# Designing an antibody Fv against a DjlA N-terminal domain protein

A surface that mixes charged and nonpolar side chains makes competing demands on a binder. Charged groups need partners to replace the water they lose on burial, while nonpolar groups need a close fit in shape. The co-chaperone DjlA N-terminal domain-containing protein from Sandaracinus amylolyticus presents such a surface, with arginines and glutamates lying among aromatic and aliphatic residues on helices and their connecting loops.

All structures and binding effects described here are computed, and none is measured experimentally.

Target sequence: MDFTQLNPQERLALAALVRTMLRLDRSYSSEESERLHAIAEELGDPEAFWEAIERAAQSVTNERELEAVTRGVTRPESRELMLDVLESVAAAEVESSAELKMLADLRALWNMPAPA

Starting Fv: VH: QVQLVQSGAEVKKPGSSVKVSCKASGGIFDSYAYGWVRQAPGQGLEWVGSVLVKYDAPNYARKFQGRVTITADKSSNIAYMELTSLRFEDTAVYYCARSEVDEDVSPGFYDVKYLDVWGQGTTVTVSS VL: QSALTQPPSASGSPGQSVTISCTGTYNKGRVFGKQSWYQQHAGKVPKLMIFEVSKRPSGVPDRFSGSKSGNTASLTVSGLQAEDEADYYCSSWDILENQLVFGGGTKLTVL

This is the structural model for those sequences.
Amino acid sequence: MDFTQLNPQERLALAALVRTMLRLDRSYSSEESERLHAIAEELGDPEAFWEAIERAAQSVTNERELEAVTRGVTRPESRELMLDVLESVAAAEVESSAELKMLADLRALWNMPAPA
Amino acid sequence: QVQLVQSGAEVKKPGSSVKVSCKASGGIFDSYAYGWVRQAPGQGLEWVGSVLVKYDAPNYARKFQGRVTITADKSSNIAYMELTSLRFEDTAVYYCARSEVDEDVSPGFYDVKYLDVWGQGTTVTVSS
Amino acid sequence: QSALTQPPSASGSPGQSVTISCTGTYNKGRVFGKQSWYQQHAGKVPKLMIFEVSKRPSGVPDRFSGSKSGNTASLTVSGLQAEDEADYYCSSWDILENQLVFGGGTKLTVL
């Protein structure tokens, strides 16, 4: 499954979650930039991905809005794709406890097991 | 009607520090961010950073990280910018500007949208 | 070099329309948010002309308009008048680096 198979609400949710994770790491490095660019390419439509990031910055501006768009992701295959993307973003640098907590909270919200 | 009035011109030596003030009147100080934009002679505008007053939350441009401190005093409605380790290329007019922001999911994190009210500018000259 | 690229100059005759471009990029991990435009007459403080891509503050004439397509924002000045001669700066928030970015500026000359 790739980004082009996500519906508009799922694209917004992914973009909002990626943006939130990047802000938890207060240091945006050239390595993170390269990793995020690679993820955008792997997802199959980089321009649509960057447009979704821009849109999320405008429309998902508090915890309540983030929770709402996240709960709106109901398809298991979409949830799996998003967790894979977020784990890849977290691995770009040394993972922080805040990033690990975010991933754990998301798995709990989506009733998904911790990875093996 | 909001007005921003800045402190007077400064002449400083290389290696020293400068602290510029910006007094806001006629508005709700705590509801805004206050940013600093500089303009070297004959050059364009360059954002230095801002502070979101209600959280005392700064954002600094990467170029100035480690040399700048931007603060606000709620009791006096004054924003401050302090720039240390001054160099000749820091010679510029420093403007304060009231910043409209979008606050992020996390308190104290924000995006600056635009700068709607500007101070008159403070000339800082770095000369030996 | 600024991450927002503007032409260094633009010109037009009175009554004409002039468009000033401001181009960023998505493909370097730079994602720009809301865009604004500032006018600065020689020796004066900058003034907000357009915010949130296309909105005008009170008191800005409607002959100033803004738009965006992809990663390029445009300021259009129609019905050009002598007082429009000034420097124009675009600005956008870099949502990944968390800093405000200005373009290099465009000197608009009224012929």

Numbering runs sequentially along each chain and follows no antibody scheme. Binder residues are marked VH or VL, and all other residues belong to the target.

In the starting model, CDR-H3 pairs VH Asp104 and VH Asp111 with Arg19 and Arg23, while VH Val105 lies along the stretch from Thr61 to Leu66. VL Val31 rests on Trp50, Ile53 and Glu54, and VL Leu96 sits against Tyr28 and Leu36. This Fv is the current lead at the outset.

## The light-chain loops and CDR-H3

Design 1 combines VH S106G with VL F32W, E97A and Q99E, and is a better predicted binder. VL Ala97 packs against Tyr28 as the glutamate did, so that contact may need no more than a short side chain. VH Gly106 brushes Glu63, where the serine had no stable partner. VL position 32 still only grazes Glu54, and VL position 99 remains out of contact. These small differences do not reveal which substitution helps. All four carry forward in the current lead.

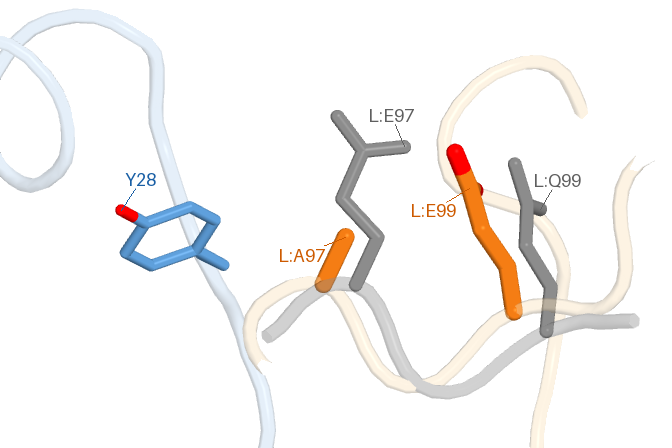
VL E97A and Q99E near Tyr28, with old side chains in gray, new ones in orange and target residues in blue. Here and below, any dashes link polar atoms that lie close in one sampled model; the text goes by what most predictions agree on, which may be fewer bonds.

Design 2 introduces VH Y110L and D111Y together with VL G29F and V31P. Predicted affinity is much lower, and no reliable binding pose emerges. In the lead, VH Asp111 forms salt bridges with Arg19 and Arg23, which tyrosine cannot do, and the backbone of VH Tyr110 hydrogen-bonds to Arg23. VL Gly29 bonds to Tyr28 through its backbone, and VL Val31 covers the Trp50 patch. A bulky ring and a proline could distort that loop, but either chain might be responsible. The lead is unchanged.

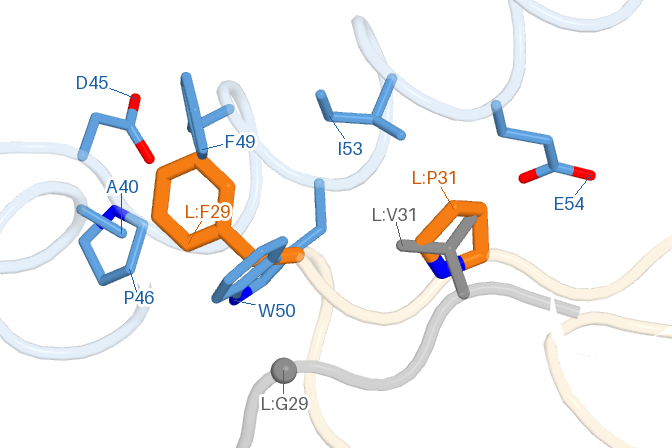
VL G29F and V31P laid onto the earlier pose, near target residues including Phe49, Trp50, Ile53 and Glu54.

Design 3 makes the single substitution VH D102G, and the modelled interface improves. Neither the aspartate nor the glycine has a stable target contact, yet the surrounding loop changes partners. VH Asp104 leaves Arg19 and Arg23 and makes a backbone hydrogen bond with Asn62. VH Gly106 bonds backbone to backbone with Thr61, and framework residue VH Arg62 settles against Tyr28. Glycine's flexibility, or the removal of a charge, probably lets CDR-H3 lie better along the Thr61 loop. The gain comes despite lost salt bridges, and this design becomes the current lead.

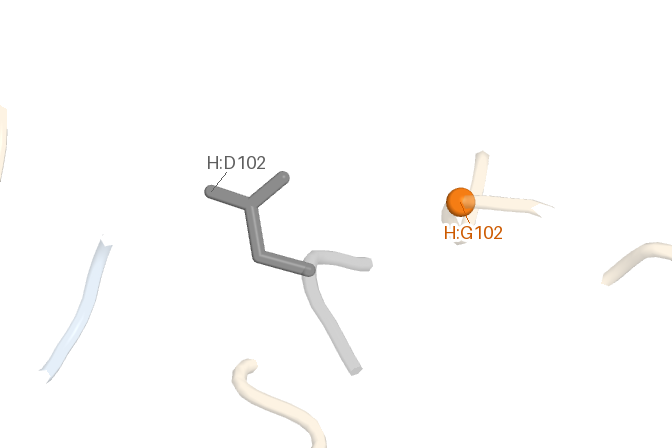
VH D102G with the old binder laid onto the new pose and no target residue close enough to draw.

In design 4, VH D104Q and V105L accompany VL V31F and L96F. It is a far poorer predicted binder, with no dependable pose, and is set aside. In the lead, VH Asp104 bonds to Asn62 and VH Val105 lightly touches Thr61. VL Leu96 nestles among Leu22, Tyr28, Leu36, Trp50 and Ile53, while VL Val31 meets Trp50, Ile53 and Glu54. Two rigid rings may overcrowd this shared patch, although the VH substitutions could also contribute.

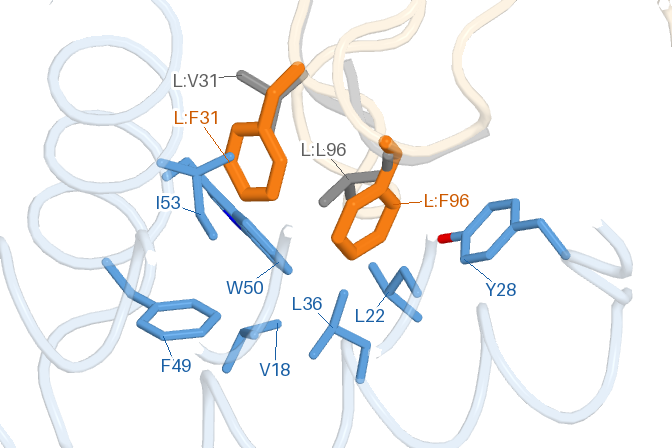
VL L96F and V31F laid onto the earlier pose, near target residues including Leu22, Tyr28, Leu36, Trp50 and Ile53.

## Around Arg23 and Tyr28

With VH V53P and G108L plus VL G29N and R30S, design 5 has higher predicted affinity. VH Leu108 keeps the backbone hydrogen bond that glycine made to Arg23 and adds packing against Arg23 and Leu24. An arginine's hydrocarbon stem is a useful partner for leucine, so this is a plausible source of the gain, though it is not tested alone. The backbone of VH Phe109 also picks up a bond to Arg19.

On the light chain, VL Asn29 gives up the glycine's bond to Tyr28 and only skims His37. VL Ile95 loses contact with Arg19, and VL Leu96 with Leu22 and Ile53. VH position 53 and VL position 30 have no stable partners before or after. All four substitutions enter the current lead.

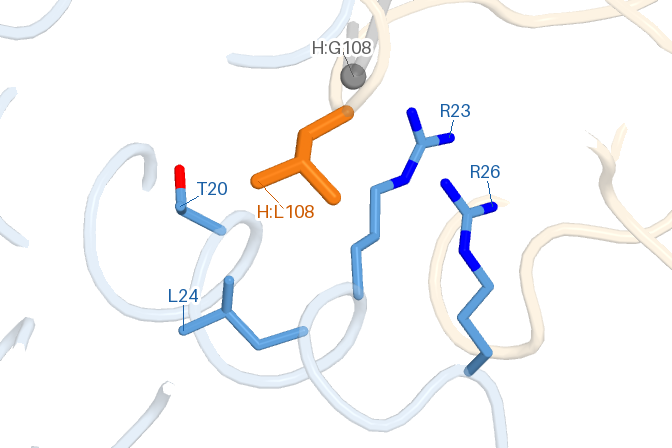
VH G108L beside Thr20, Arg23, Leu24 and Arg26.

Design 6 carries VH G102D and L108P with VL N29G and N98D, and the modelled interface deteriorates sharply. VH Pro108 still engages Arg23 but no longer covers Leu24. VL Asp98 turns the asparagine's hydrogen bond with Arg23 into a salt bridge, and VL Gly29 bonds to Ser33 instead of touching His37. VH Asp102 again has no direct partner, but the backbone bonds from CDR-H3 to Thr61, Asn62 and Arg19 disappear. This fits the indirect role of VH position 102 inferred from design 3, although the proline could also reshape the loop. Design 5 remains the lead.

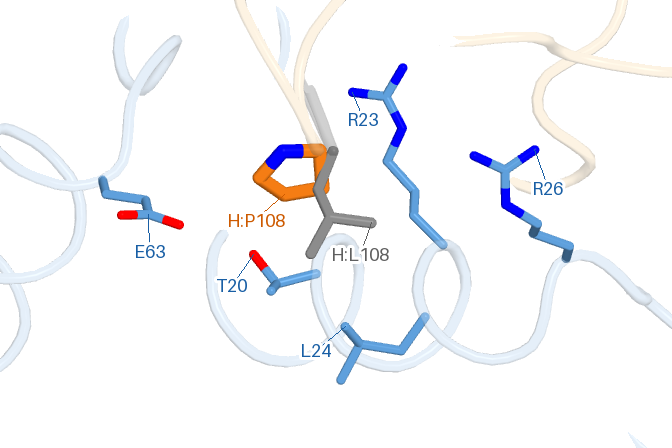
VH L108P with Thr20, Arg23, Leu24, Arg26 and Glu63.

Design 7 joins VH G106S to VL V31K, A97Q and N98D. Its predicted affinity is far lower, and it is not kept. VH Ser106 lacks the glycine's backbone bond to Thr61, VL Lys31 touches Glu54 but leaves Trp50, and VL Gln97 only grazes Tyr28. Nearby, VH Arg62 loses its packing on Tyr28 and VL Leu96 loses Leu36. VL Asp98 forms salt bridges with Arg23 and Arg26, but here, as in design 6, added charge pairing does not appear to offset lost packing and backbone bonds. The aspartate's own effect remains unresolved.

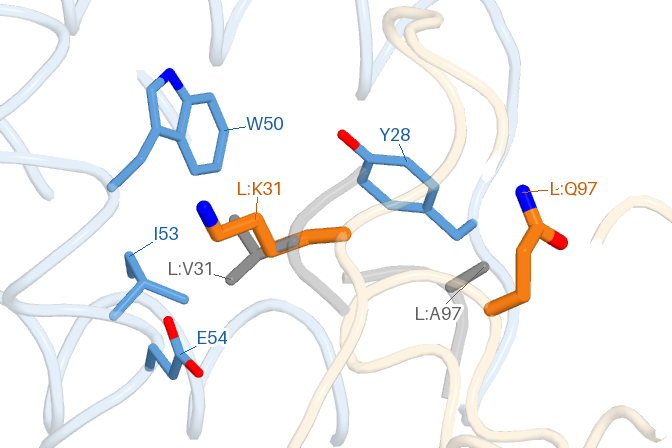
VL V31K and A97Q beside Tyr28, Trp50, Ile53 and Glu54.

Design 8, with VH P58R and F109Y and VL Y26V and L96I, is a poorer predicted binder. VH Tyr109 gains a hydrogen bond and packing at Thr20, but lacks the phenylalanine's contacts with Glu63 and Leu66 and its backbone bond to Arg23. The hydroxyl may draw the ring away from its earlier seat. VH Arg58 preserves the proline's backbone bond to Arg26, though it brings positive charge near that arginine. VL Val26 loses the tyrosine's faint contact with Trp50, while VL Ile96 keeps the leucine's partners and adds Ile53. No one substitution can be blamed, and the lead stands.

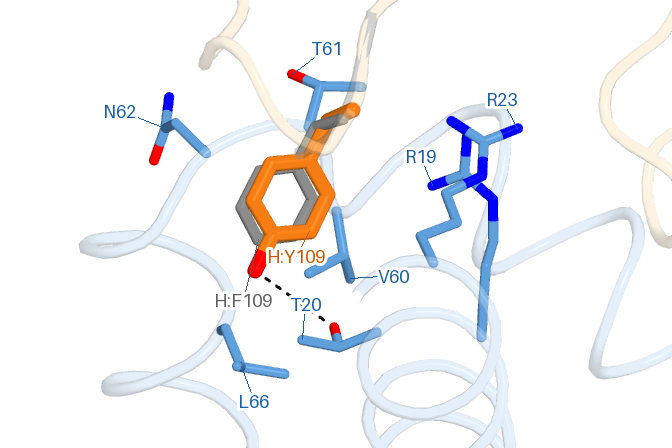
VH F109Y among Arg19, Thr20, Arg23, Val60, Thr61, Asn62 and Leu66.

Design 9 tests VH D104S and P107D alongside VL L96F and A97G. The modelled interface deteriorates severely, leaving no trustworthy pose, and nothing carries forward. In the lead, VH Asp104 bonds to Asn62 and forms a salt bridge with Arg64, which serine cannot replace. VH Pro107 has no stable contact but may brace the loop. Glycine at VL position 97 removes the methyl group that meets Tyr28. Phenylalanine at VL position 96 recurs from design 4, again suggesting a poor fit among Tyr28, Leu36 and Trp50 without proving it.

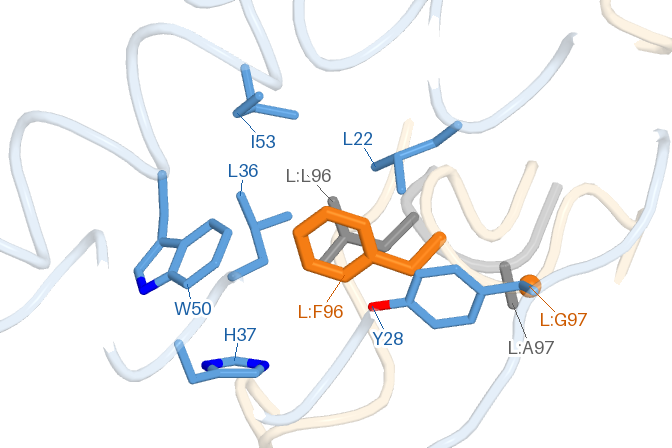
VL L96F and A97G near Leu22, Tyr28, Leu36, His37, Trp50 and Ile53.

## CDR-L1 beside Glu54

Design 10 makes only VL W32F, and predicted affinity is about the same. Either ring just brushes Glu54. VL Val31 loses its packing on Glu54 and VH Phe109 its backbone bond to Arg23, with no clear cost. The larger ring therefore seems unnecessary, although the current lead keeps its tryptophan.

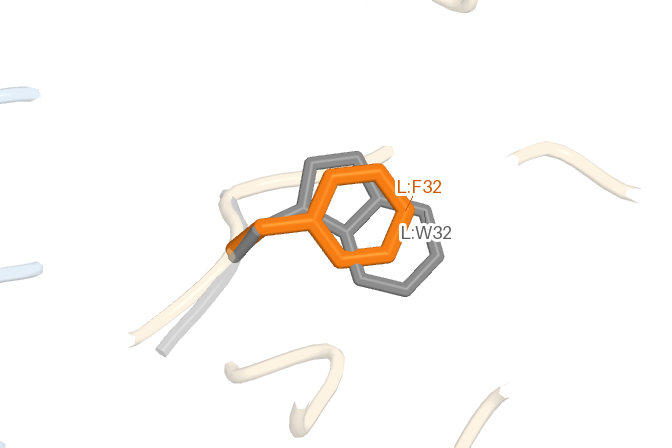
VL W32F, with no target residue close enough to draw.

Design 11 changes the same position with VL W32N and is a poorer predicted binder. Asparagine also grazes Glu54, and VL Gly33 gains a backbone bond to that residue. However, VL Val31 comes away from both Trp50 and Glu54, and VH Phe109 loses its bond to Arg19. Since phenylalanine is tolerated and asparagine is less suitable, an aromatic residue here probably supports the shape of CDR-L1 and helps hold VL Val31 on Trp50. The tryptophan stays.

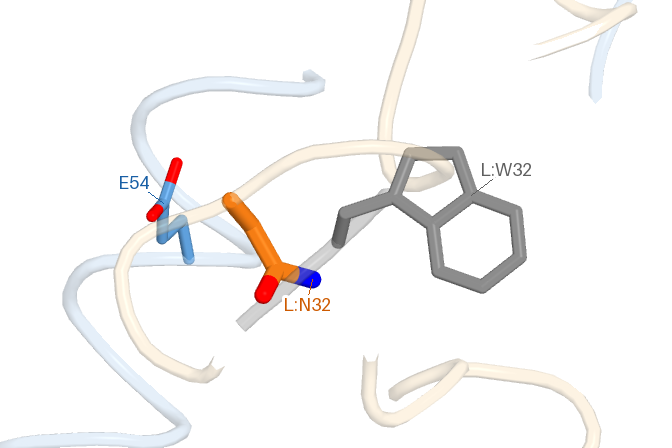
VL W32N beside Glu54.

## The Thr61 loop and the Trp50 patch

Design 12 introduces VH V105I, and the modelled interface is essentially unchanged in quality. Isoleucine packs against Thr61, which valine only skims, and VH Phe109 gains contact with Val60. The site seems to have room for an extra methylene group without rewarding it, and the lead retains valine.

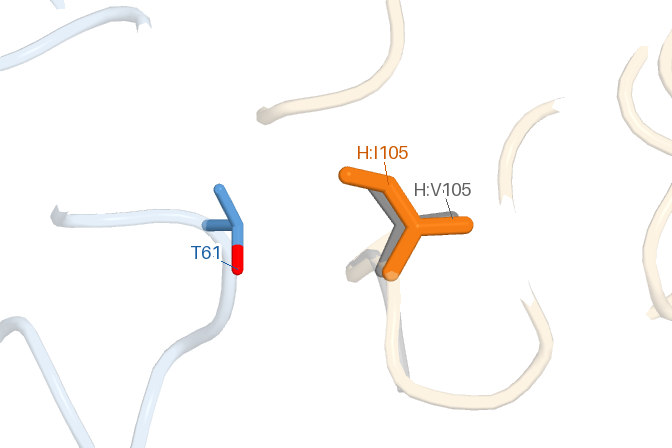
VH V105I next to Thr61.

Design 13 pairs VH L108I and F109V with VL V31T and I95V. Predicted affinity is much lower. VH Ile108 keeps the leucine's contacts and adds Thr20, but the smaller VH Val109 loses Leu66 and the backbone bonds to Arg19 and Arg23. VH Gly106 also loses its bond to Thr61, while VH Asp104 trades its bond to Asn62 for one to Glu63. VL Thr31, similar in shape to valine but more polar, leaves Trp50. VL Val95 keeps Ala57 and exchanges packing on Glu54 for a backbone bond to Arg19. Reduced nonpolar coverage by both chains is a likely explanation, and the lead is unchanged.

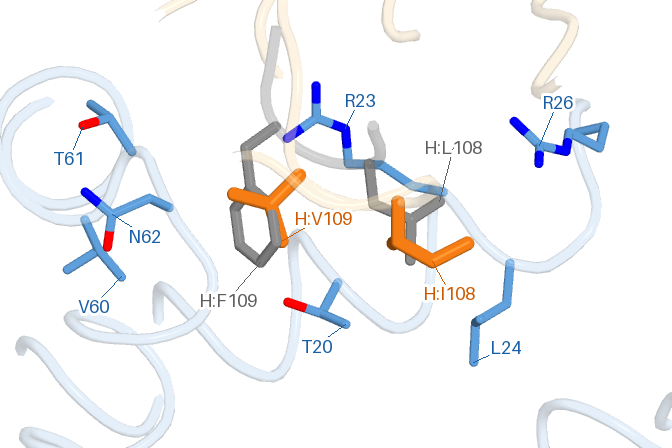
VH F109V and L108I near Thr20, Arg23, Leu24, Arg26, Val60, Thr61 and Asn62.

In design 14, VH V105S and F109E come with VL N29I and L96W. The result is a much poorer predicted binder that has no credible pose and is dropped. In the lead, VH Val105 and VL Asn29 only lightly touch Thr61 and His37, respectively, so the other positions are stronger suspects. Glutamate at VH position 109 would put a negative charge where the ring meets Glu63 and Leu66. Tryptophan at VL position 96 is probably too large for the space beside Tyr28, Leu36 and Trp50.

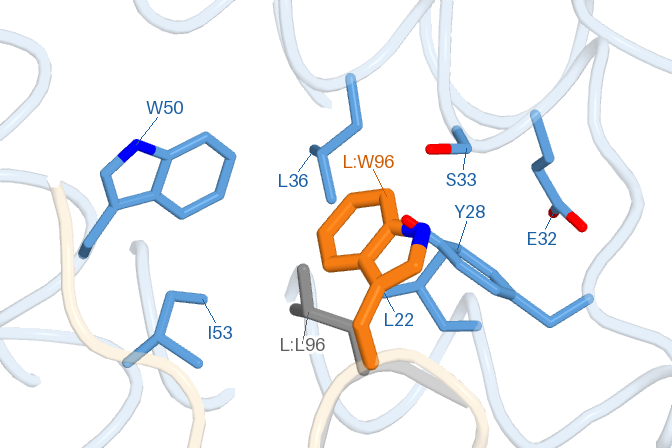
VL L96W laid onto the earlier pose, near target residues including Leu22, Tyr28, Leu36, Trp50 and Ile53.

Design 15 makes the single substitution VH F109W, with little change in predicted affinity. Tryptophan preserves the backbone bonds to Arg19 and Arg23 and the packing on Thr61, Asn62 and Glu63. It gains a hydrogen bond and packing at Thr20 but loses Leu66, and VH Arg62 stops packing on Tyr28. These changes appear to balance, so the lead keeps phenylalanine. Because tryptophan also misses Leu66, losing that contact seems insufficient to explain designs 8 and 13.

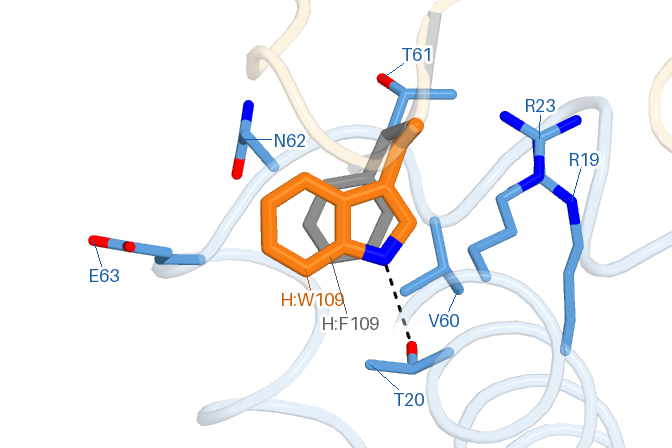
VH F109W among Arg19, Thr20, Arg23, Val60, Thr61, Asn62 and Glu63.

## What the target asks of a binder

Design 5 is the best overall, a far better predicted binder than the starting Fv, with a confidently modelled interface. It carries VH V53P, D102G, S106G and G108L, and VL G29N, R30S, F32W, E97A and Q99E.

Final Fv: VH: QVQLVQSGAEVKKPGSSVKVSCKASGGIFDSYAYGWVRQAPGQGLEWVGSVLPKYDAPNYARKFQGRVTITADKSSNIAYMELTSLRFEDTAVYYCARSEVGEDVGPLFYDVKYLDVWGQGTTVTVSS VL: QSALTQPPSASGSPGQSVTISCTGTYNKNSVWGKQSWYQQHAGKVPKLMIFEVSKRPSGVPDRFSGSKSGNTASLTVSGLQAEDEADYYCSSWDILANELVFGGGTKLTVL

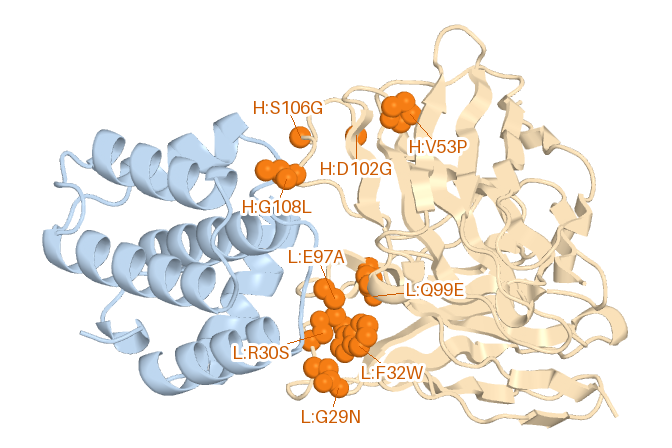
The final complex, with the target in pale blue, the binder in pale orange and side chains that differ from the start as orange spheres.

Around Arg19 and Arg23, the predictions favor a combination of charge pairing, backbone hydrogen bonds and nonpolar cover. VH Asp111 supplies the salt bridges, the backbone of VH residues 108 to 110 and VL Asn98 supply hydrogen bonds, and VH Leu108 covers Arg23 and Leu24. At VH position 109, phenylalanine and tryptophan serve about equally against the Thr61 loop. Glycine is favored at VH position 102, apparently because it lets VH Gly106 bond to Thr61 and VH Asp104 reach Asn62.

On the Tyr28 and Trp50 side, the predictions favor compact nonpolar residues: VL Val31, Ile95, Leu96 and Ala97, with an aromatic residue at VL position 32 in a probable supporting role.

Single substitutions argue against aspartate at VH position 102 and asparagine at VL position 32. Less certainly, because they appear only in combinations, the predictions disfavor large rings at VL position 96, polar or bulky replacements for VL Val31, small or acidic residues at VH position 109, and extra salt bridges that come at the expense of packing and backbone hydrogen bonds.